Substitutions in an antibody Fv modelled against CheW

This site on the chemotaxis protein CheW, from Actinomycetota, poses a mixed chemical problem. Acidic, proline-rich loops lie beside a hydrophobic patch, so a binder has to cover greasy surface while finding partners for nearby carboxylates. Nothing here was measured: the structures were predicted, and every statement about binding was inferred from them.

Target: MVSASRRKADLTVARVGQLHIGFRLEAVQEVLMGTSITPVPLADPGCAGLINVRGEIMSVVDLAARLDVEPQPEDGKPPSQVIVRTSRGLVAVTVDRVNDVVHAPAEAHEEVQAQTAEFFSGAYALAGRLVLVLDIDRVVWGNIRDAAA

Starting Fv: VH: EVQLQESGPSLVKPSQTLSLTCSVTGDSIASGSWSWIRKFPGNKLEYMGYITFIGLTSYHPSLKSRISITRDTSKNQYYLQLNSVTTEDTATYYCASRRYFVWGAGTTVTVSS VL: DIVLTQSPATLSVTPGDSVSLSCRASQSVLYYLHWYQQKSHESPRLLIKYISVLHSGIPSRFSGSGSGTDFTLSINSVETEDFGMYFCQQTYTQHSTFGGGTKLEIK

The predicted pose of the binder on its target:
Amino acid sequence: MVSASRRKADLTVARVGQLHIGFRLEAVQEVLMGTSITPVPLADPGCAGLINVRGEIMSVVDLAARLDVEPQPEDGKPPSQVIVRTSRGLVAVTVDRVNDVVHAPAEAHEEVQAQTAEFFSGAYALAGRLVLVLDIDRVVWGNIRDAAA
Amino acid sequence: EVQLQESGPSLVKPSQTLSLTCSVTGDSIASGSWSWIRKFPGNKLEYMGYITFIGLTSYHPSLKSRISITRDTSKNQYYLQLNSVTTEDTATYYCASRRYFVWGAGTTVTVSS
Amino acid sequence: DIVLTQSPATLSVTPGDSVSLSCRASQSVLYYLHWYQQKSHESPRLLIKYISVLHSGIPSRFSGSGSGTDFTLSINSVETEDFGMYFCQQTYTQHSTFGGGTKLEIK
């Protein structure tokens, strides 16, 4: 299926550390910018945690911790939350900052390397940067490798 | 289990380039981020920088003009180069996994003429 | 740079005592605060990650608490194997920093 690997995408783009992360627009329920509720991790923030969003308790994933990169907070601002629809319900994904929605043409598509495919379903070269499209279910519900096993 | 081991020279002359290798077993270096840390005499620790799972690097600003961190995923190794060393670069150098919080055994490098 | 200030620099105790080690950050690091132990001639060993998450294989007498800028490592009933150096590390910003360390020694 050649067409499945080279197609256009509508993406909400966020920054996590030095990475540019794309969320498929159809999966995004809501974005809480800069003033959102701070997550309270139950254990390893990269695995799962809980957050209270206007009285609704949902799972939260700290994407910087999950992807093993240092966050780059903006001038004392709290991180942002991207509320996403997953196969198992709503989940909050913590990012440093949410930018704009972009419309990535099929020509911008790039191959995802094997190890990167653990968390990403595609990539797009846009405006001189690489946008990595997050595979929501793998990031949120997939197995996380344990430290110092 | 993930294990890291540093290797390289124990003595480097001033103005030369310090080159160290970190050999990783138990996981692929392409699946995580990997750092270099050094401990000076007097027990001060300095985080030098790291290389991400996609090969992008982040360096401490004070070292940015003379540090390079690279990797060879086929050998499961990553590397430190520190140019133009002085006696102030004498330290124990550690490679470390950011994901697993595991450090190598450390290698002491003395910069002396 | 975020400065981490550990106090006291040296803590002398008798085995069986309970102790607390302090780490203060010059600005908020949220929950990105980790604790290591380093014994003589060994590499650092992770004790606690993300303020309070005990690392696998670390005895339950170790615990962590705090938030934002003020953090504590507690050792309940110190054992002879616990003597050595303790460091805090923050991983919140673009580049990480470490505290200056606390030496835990026998009285």

Numbering is sequential along each chain. In the starting model, VH F53 lay against target L19, L67 and F120, while VH S33, R98 and R99 surrounded target D68. VL tyrosines covered target prolines and hydrogen-bonded to target D62. Each mutant was built from, and compared with, the best design so far, called the reference.

1. Carrying VH S33K and VL T93Y, the binder was predicted to attach far less firmly. VH S33 had hydrogen-bonded closely with target D68, while VL T93 only grazed the neighbouring loop. The mutant could not be placed reliably. Lysine complements aspartate in charge, but may have been too long for this spot, although the tyrosine could also have been responsible.

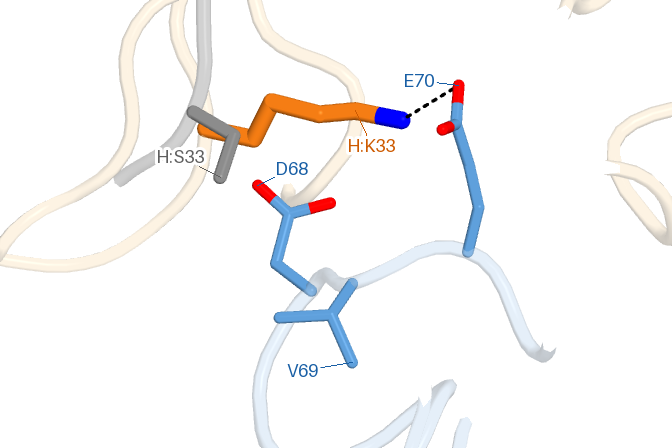
VH S33K beside target D68, V69 and E70, with the old side chain gray, the new one orange and target residues blue. The close-ups each come from a single predicted structure, whose polar contacts are dashed; a bond that most other predictions lack is treated as absent in the text.

2. From what the model said, VH A30D/S31F likely enhanced binding. In CDR-H1, S31 had hydrogen-bonded to target R145, whereas F31 lay against target L67, F119 and R145. VH position 30 touched target Q115 before and after. Covering hydrophobic surface plausibly outweighed the loss of VH R98's salt bridges to target D68 and E70, though neither substitution was tested alone. This became the reference.

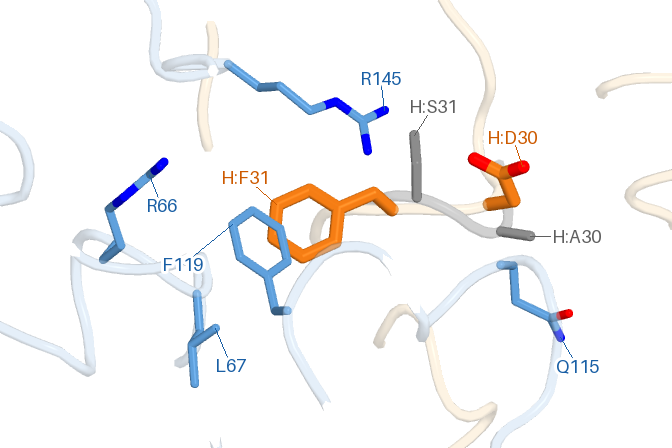
VH S31F and A30D with target L67, Q115, F119 and R145.

3. When VH D30L/R99V and VL S56Y were applied, contact with the target was expected to weaken sharply. VH R99, in CDR-H3, had hydrogen-bonded to target D68 and R145 and formed a salt bridge with target D146. VH D30 had touched target Q115, and VL S56 had no regular partner. No dependable complex emerged, perhaps because valine lacks arginine's reach and charge.

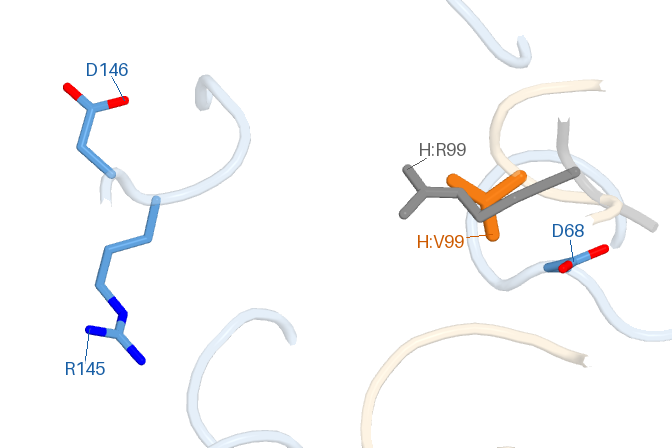
VH R99V near target D68, R145 and D146.

4. With VH R99H and VL Q94D, predicted attachment was much looser, and the binding geometry was left unresolved. Histidine is shorter than arginine and mostly neutral. VL Q94, in CDR-L3, had touched target Q72 and bonded through its backbone to target E70, so aspartate there may have been repelled. Both substitutions made the binder more negative against an acidic surface.

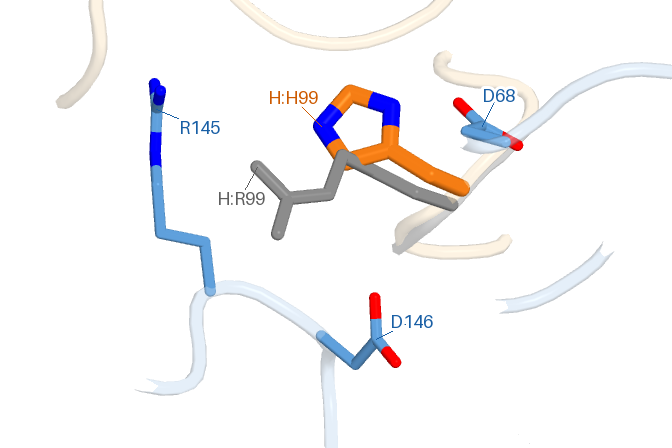
VH R99H laid onto the earlier design's pose, with target D68, R145 and D146.

5. The model suggested that VH F53H/L56H greatly diminished binding. In CDR-H2, F53 had nestled among target L19, T116 and F120, and L56 had rested against target Q18. The mutant found no convincing position. Histidine keeps a flat ring but adds polar nitrogens, probably a poor trade in a greasy patch.

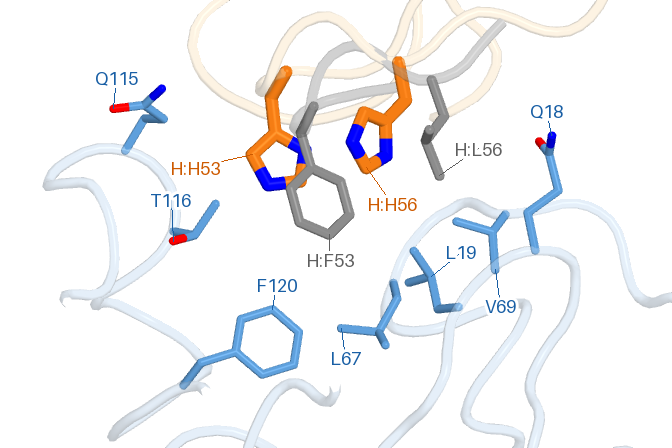
VH F53H and L56H laid onto the earlier design's pose, with target Q18, L19, T116 and F120.

6. Once VH Y50W/F53I and VL L30V were introduced, the computed interaction weakened severely, leaving no trustworthy arrangement. Isoleucine kept VH position 53 hydrophobic but gave up the broad ring. Tryptophan added bulk where VH Y50 had met target E70, and valine shortened the VL side chain touching target P79. Any of these could have spoiled the fit.

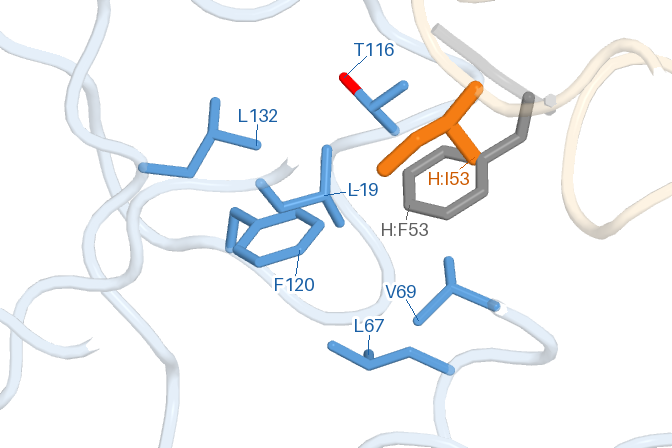
VH F53I among target L19, L67, V69, T116 and F120.

7. Carrying VH F31Q and VL H95D, the Fv was predicted to hold much less firmly. VH Q31 left the target L67, F119 and R145 surface and merely brushed target Q115. VL D95 lost the backbone hydrogen bond that H95 had made to target E70. New hydrogen bonds from VH Y50 and R98 apparently could not compensate for uncovering the patch and putting an acid near an acid.

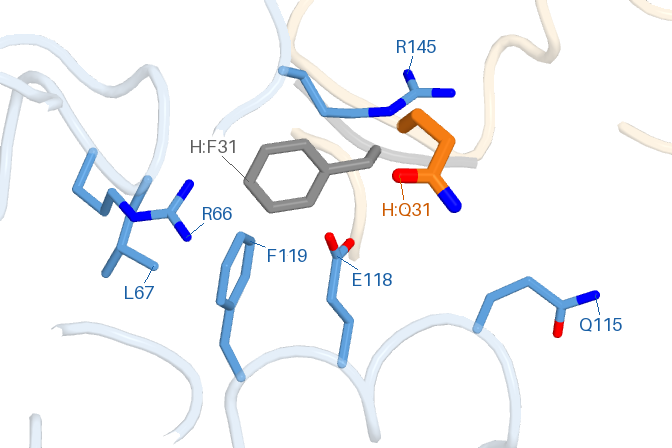
VH F31Q with target L67, Q115, F119 and R145.

8. By the model's account, VH D30N with VL Y31L/Y92W likely cut binding heavily, and no credible placement remained. VL Y31 had lain against target P45 and hydrogen-bonded to target D62, a bond leucine's side chain cannot make. VL Y92 had covered target P71 and P73, where tryptophan may have fitted badly. The effect of neutralising VH D30 could not be separated out.

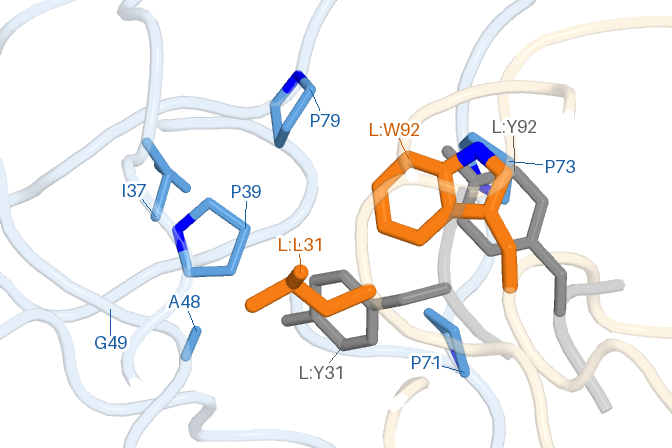
VL Y92W and Y31L with target P39, P71, P73 and P79.

9. When VH Y50V/I54V and VL I51V were applied, contact was expected to strengthen. VH V50 still touched target E70, VH V54 still touched target L19, and VL position 51 stayed out of regular contact. The gains came nearby: VH Y47 and S58 now hydrogen-bonded to target E70, and VH R98 lay against target D68. Removing the tyrosine ring may have let those hydroxyls reach the glutamate. All three substitutions entered the reference.

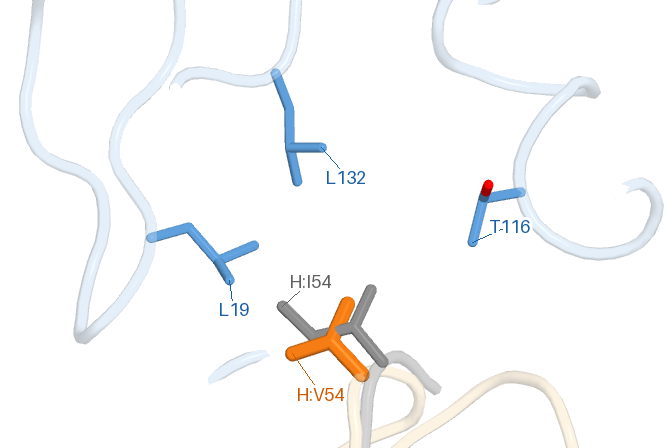
VH I54V near target L19, T116 and L132.

10. With VH D30A/S58T, the modelled grip was far weaker. VH T58 hydrogen-bonded to target Q18 in place of E70, and VH V50 also lost target E70. VH A30 still touched target Q115, but VH F31 shifted toward that residue and off target L67 and F119. Two small changes thus seemed to disturb both the polar and the hydrophobic contacts.

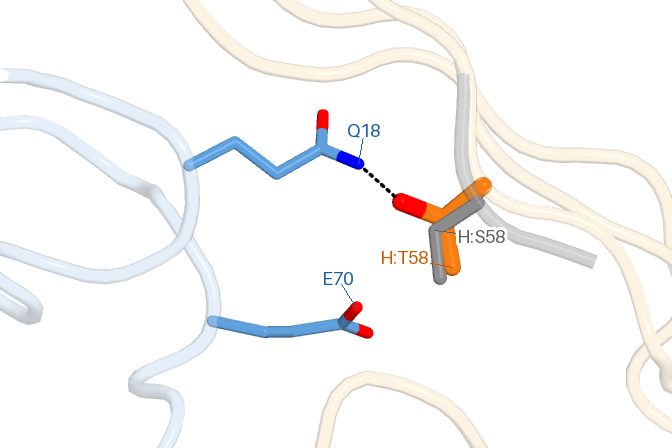
VH S58T with target Q18 and E70.

11. According to the model, VH R99E and VL S52L likely reduced binding drastically, with no settled complex to inspect. VH R99 had lain against target D68 and hydrogen-bonded to the target R145 backbone, while VL S52 had no steady partner. Placing a carboxylate near target D68 and D146 was the likelier cause.

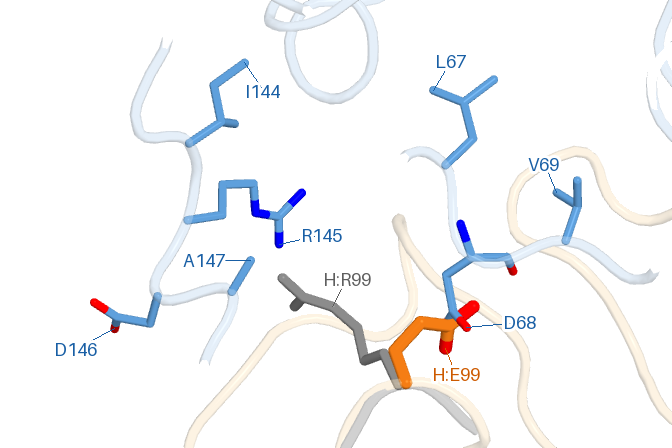
VH R99E laid onto the earlier design's pose, with target D68, R145 and D146.

12. With VH R98Y and VL T93M in place, the predicted interaction weakened greatly and its geometry became uncertain. VH R98 had formed a salt bridge with target D68, touched E70 and hydrogen-bonded to the V69 backbone. Tyrosine could not supply that charge. VL T93 had only skimmed the target, so the arginine was the stronger suspect.

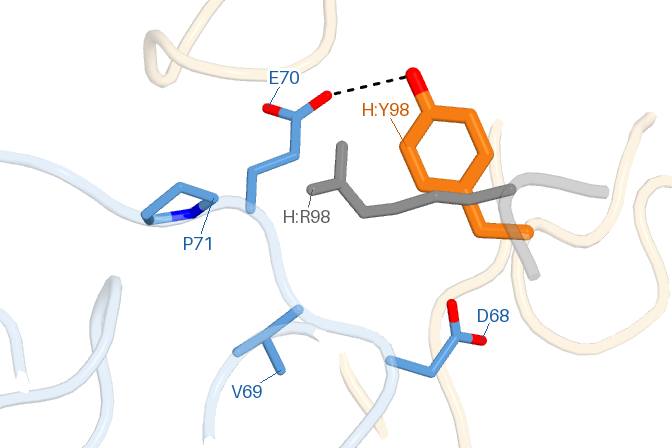
VH R98Y beside target D68, V69, E70 and P71.

13. Carrying VH F31W/R99H, the binder was predicted to attach less firmly. VH W31 kept target F119 and R145 but lost L67, and VH V50 lost target E70, although VH Y100 gained target D146 and A147. VH H99 preserved the hydrogen bonds to target D68 and R145, so histidine alone need not explain the collapse of mutant 4. The larger indole may have sat less well than phenylalanine.

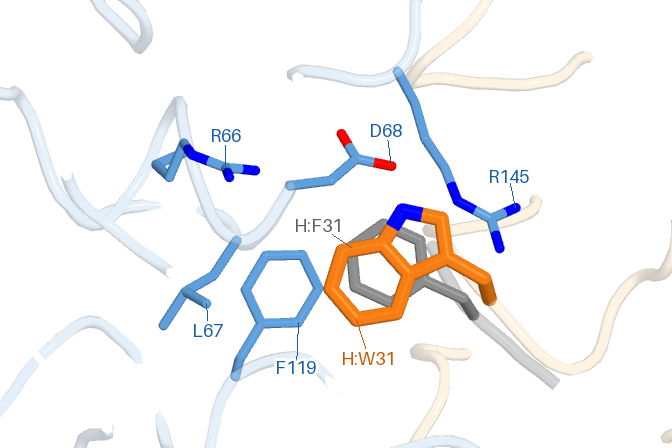
VH F31W with target L67, F119 and R145.

14. From what the model said, VH T52N and VL V53M likely enhanced binding. In CDR-L2, V53 had only just reached target A43, whereas the longer, flexible methionine lay along target A43 and D44. VH N52 lightly touched target Q18 and V69, and neighbouring VH F53 gained contact with V69. Fuller packing on either chain could explain the gain, and both substitutions joined the reference.

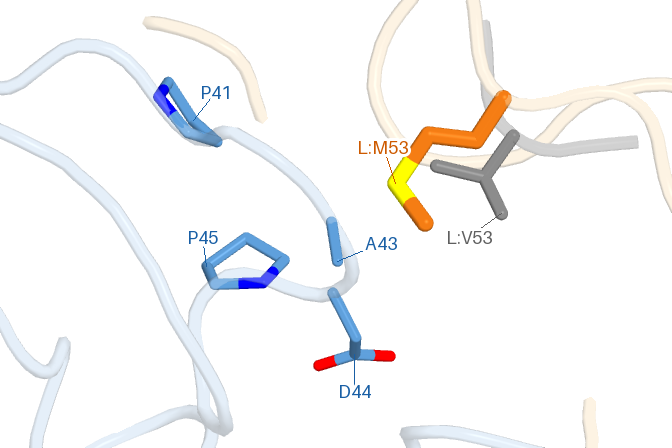
VL V53M with target P41, A43, D44 and P45.

15. When VH F31W/Y100H and VL Y31M were applied, contact was expected to weaken. VH W31 retained target L67 and F119 but not I144, and VH H100 lost the tyrosine's faint contact with target R145 and D146. VL M31 gave up target P41 and the hydrogen bond to D62. VL Y32 also left target P71, and the VL K49 salt bridge to target D44 disappeared, suggesting a wider loosening of VL.

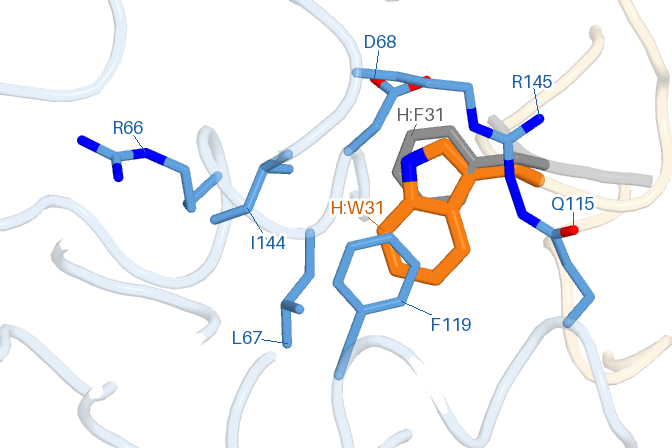
VH F31W with target L67, F119, I144 and R145.

16. With VH R99N and VL Y50T, predicted attachment was far poorer, and the Fv could not be positioned with confidence. VH R99 had spanned target D68 and D146, and VL Y50 had covered target P45. Both replacements were shorter, so lost reach, charge or ring-to-proline contact may have contributed.

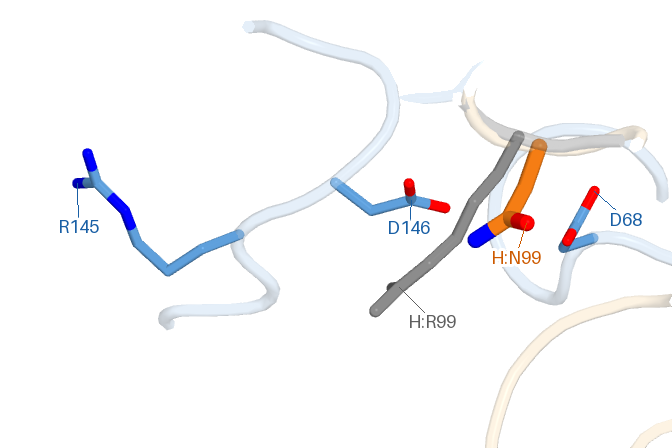
VH R99N laid onto the earlier design's pose, with target D68, R145 and D146.

The best design overall was mutant 14, carrying VH A30D/S31F/Y50V/T52N/I54V and VL I51V/V53M. It was predicted to bind far better than the starting Fv, with a confidently modelled interface.

Final Fv: VH: EVQLQESGPSLVKPSQTLSLTCSVTGDSIDFGSWSWIRKFPGNKLEYMGVINFVGLTSYHPSLKSRISITRDTSKNQYYLQLNSVTTEDTATYYCASRRYFVWGAGTTVTVSS VL: DIVLTQSPATLSVTPGDSVSLSCRASQSVLYYLHWYQQKSHESPRLLIKYVSMLHSGIPSRFSGSGSGTDFTLSINSVETEDFGMYFCQQTYTQHSTFGGGTKLEIK

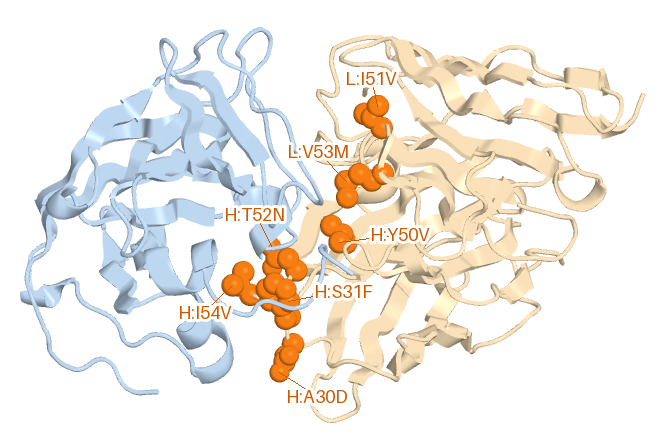
The whole final complex, with the target pale blue, the binder pale orange and side chains that differ from the start as orange spheres.

Since substitutions always came in groups, the preferences at single positions remain inferences. On the hydrophobic side, the predictions favored phenylalanine at VH 31, against target L67, F119 and I144, and at VH 53, against target L19, L67, V69, T116 and F120. Around target D68 they favored a small VH S33 and arginines at VH 98 and 99. Target E70 was best served by the hydroxyls of VH Y47 and S58, with a compact valine at VH 50.

On VL, the predictions favored tyrosines at 31, 32, 50 and 92 to cover target prolines, with the first two also hydrogen-bonding to target D62. VL K49 and M53 suited target D44 and its surroundings, and VL Q94 and H95 held the loop from target E70 to Q72. They argued against new acids at VH 99 or VL 94 and 95, long side chains at VH 33, stripping the rings from the VL tyrosines, and replacing the two phenylalanines with polar, smaller or bulkier residues.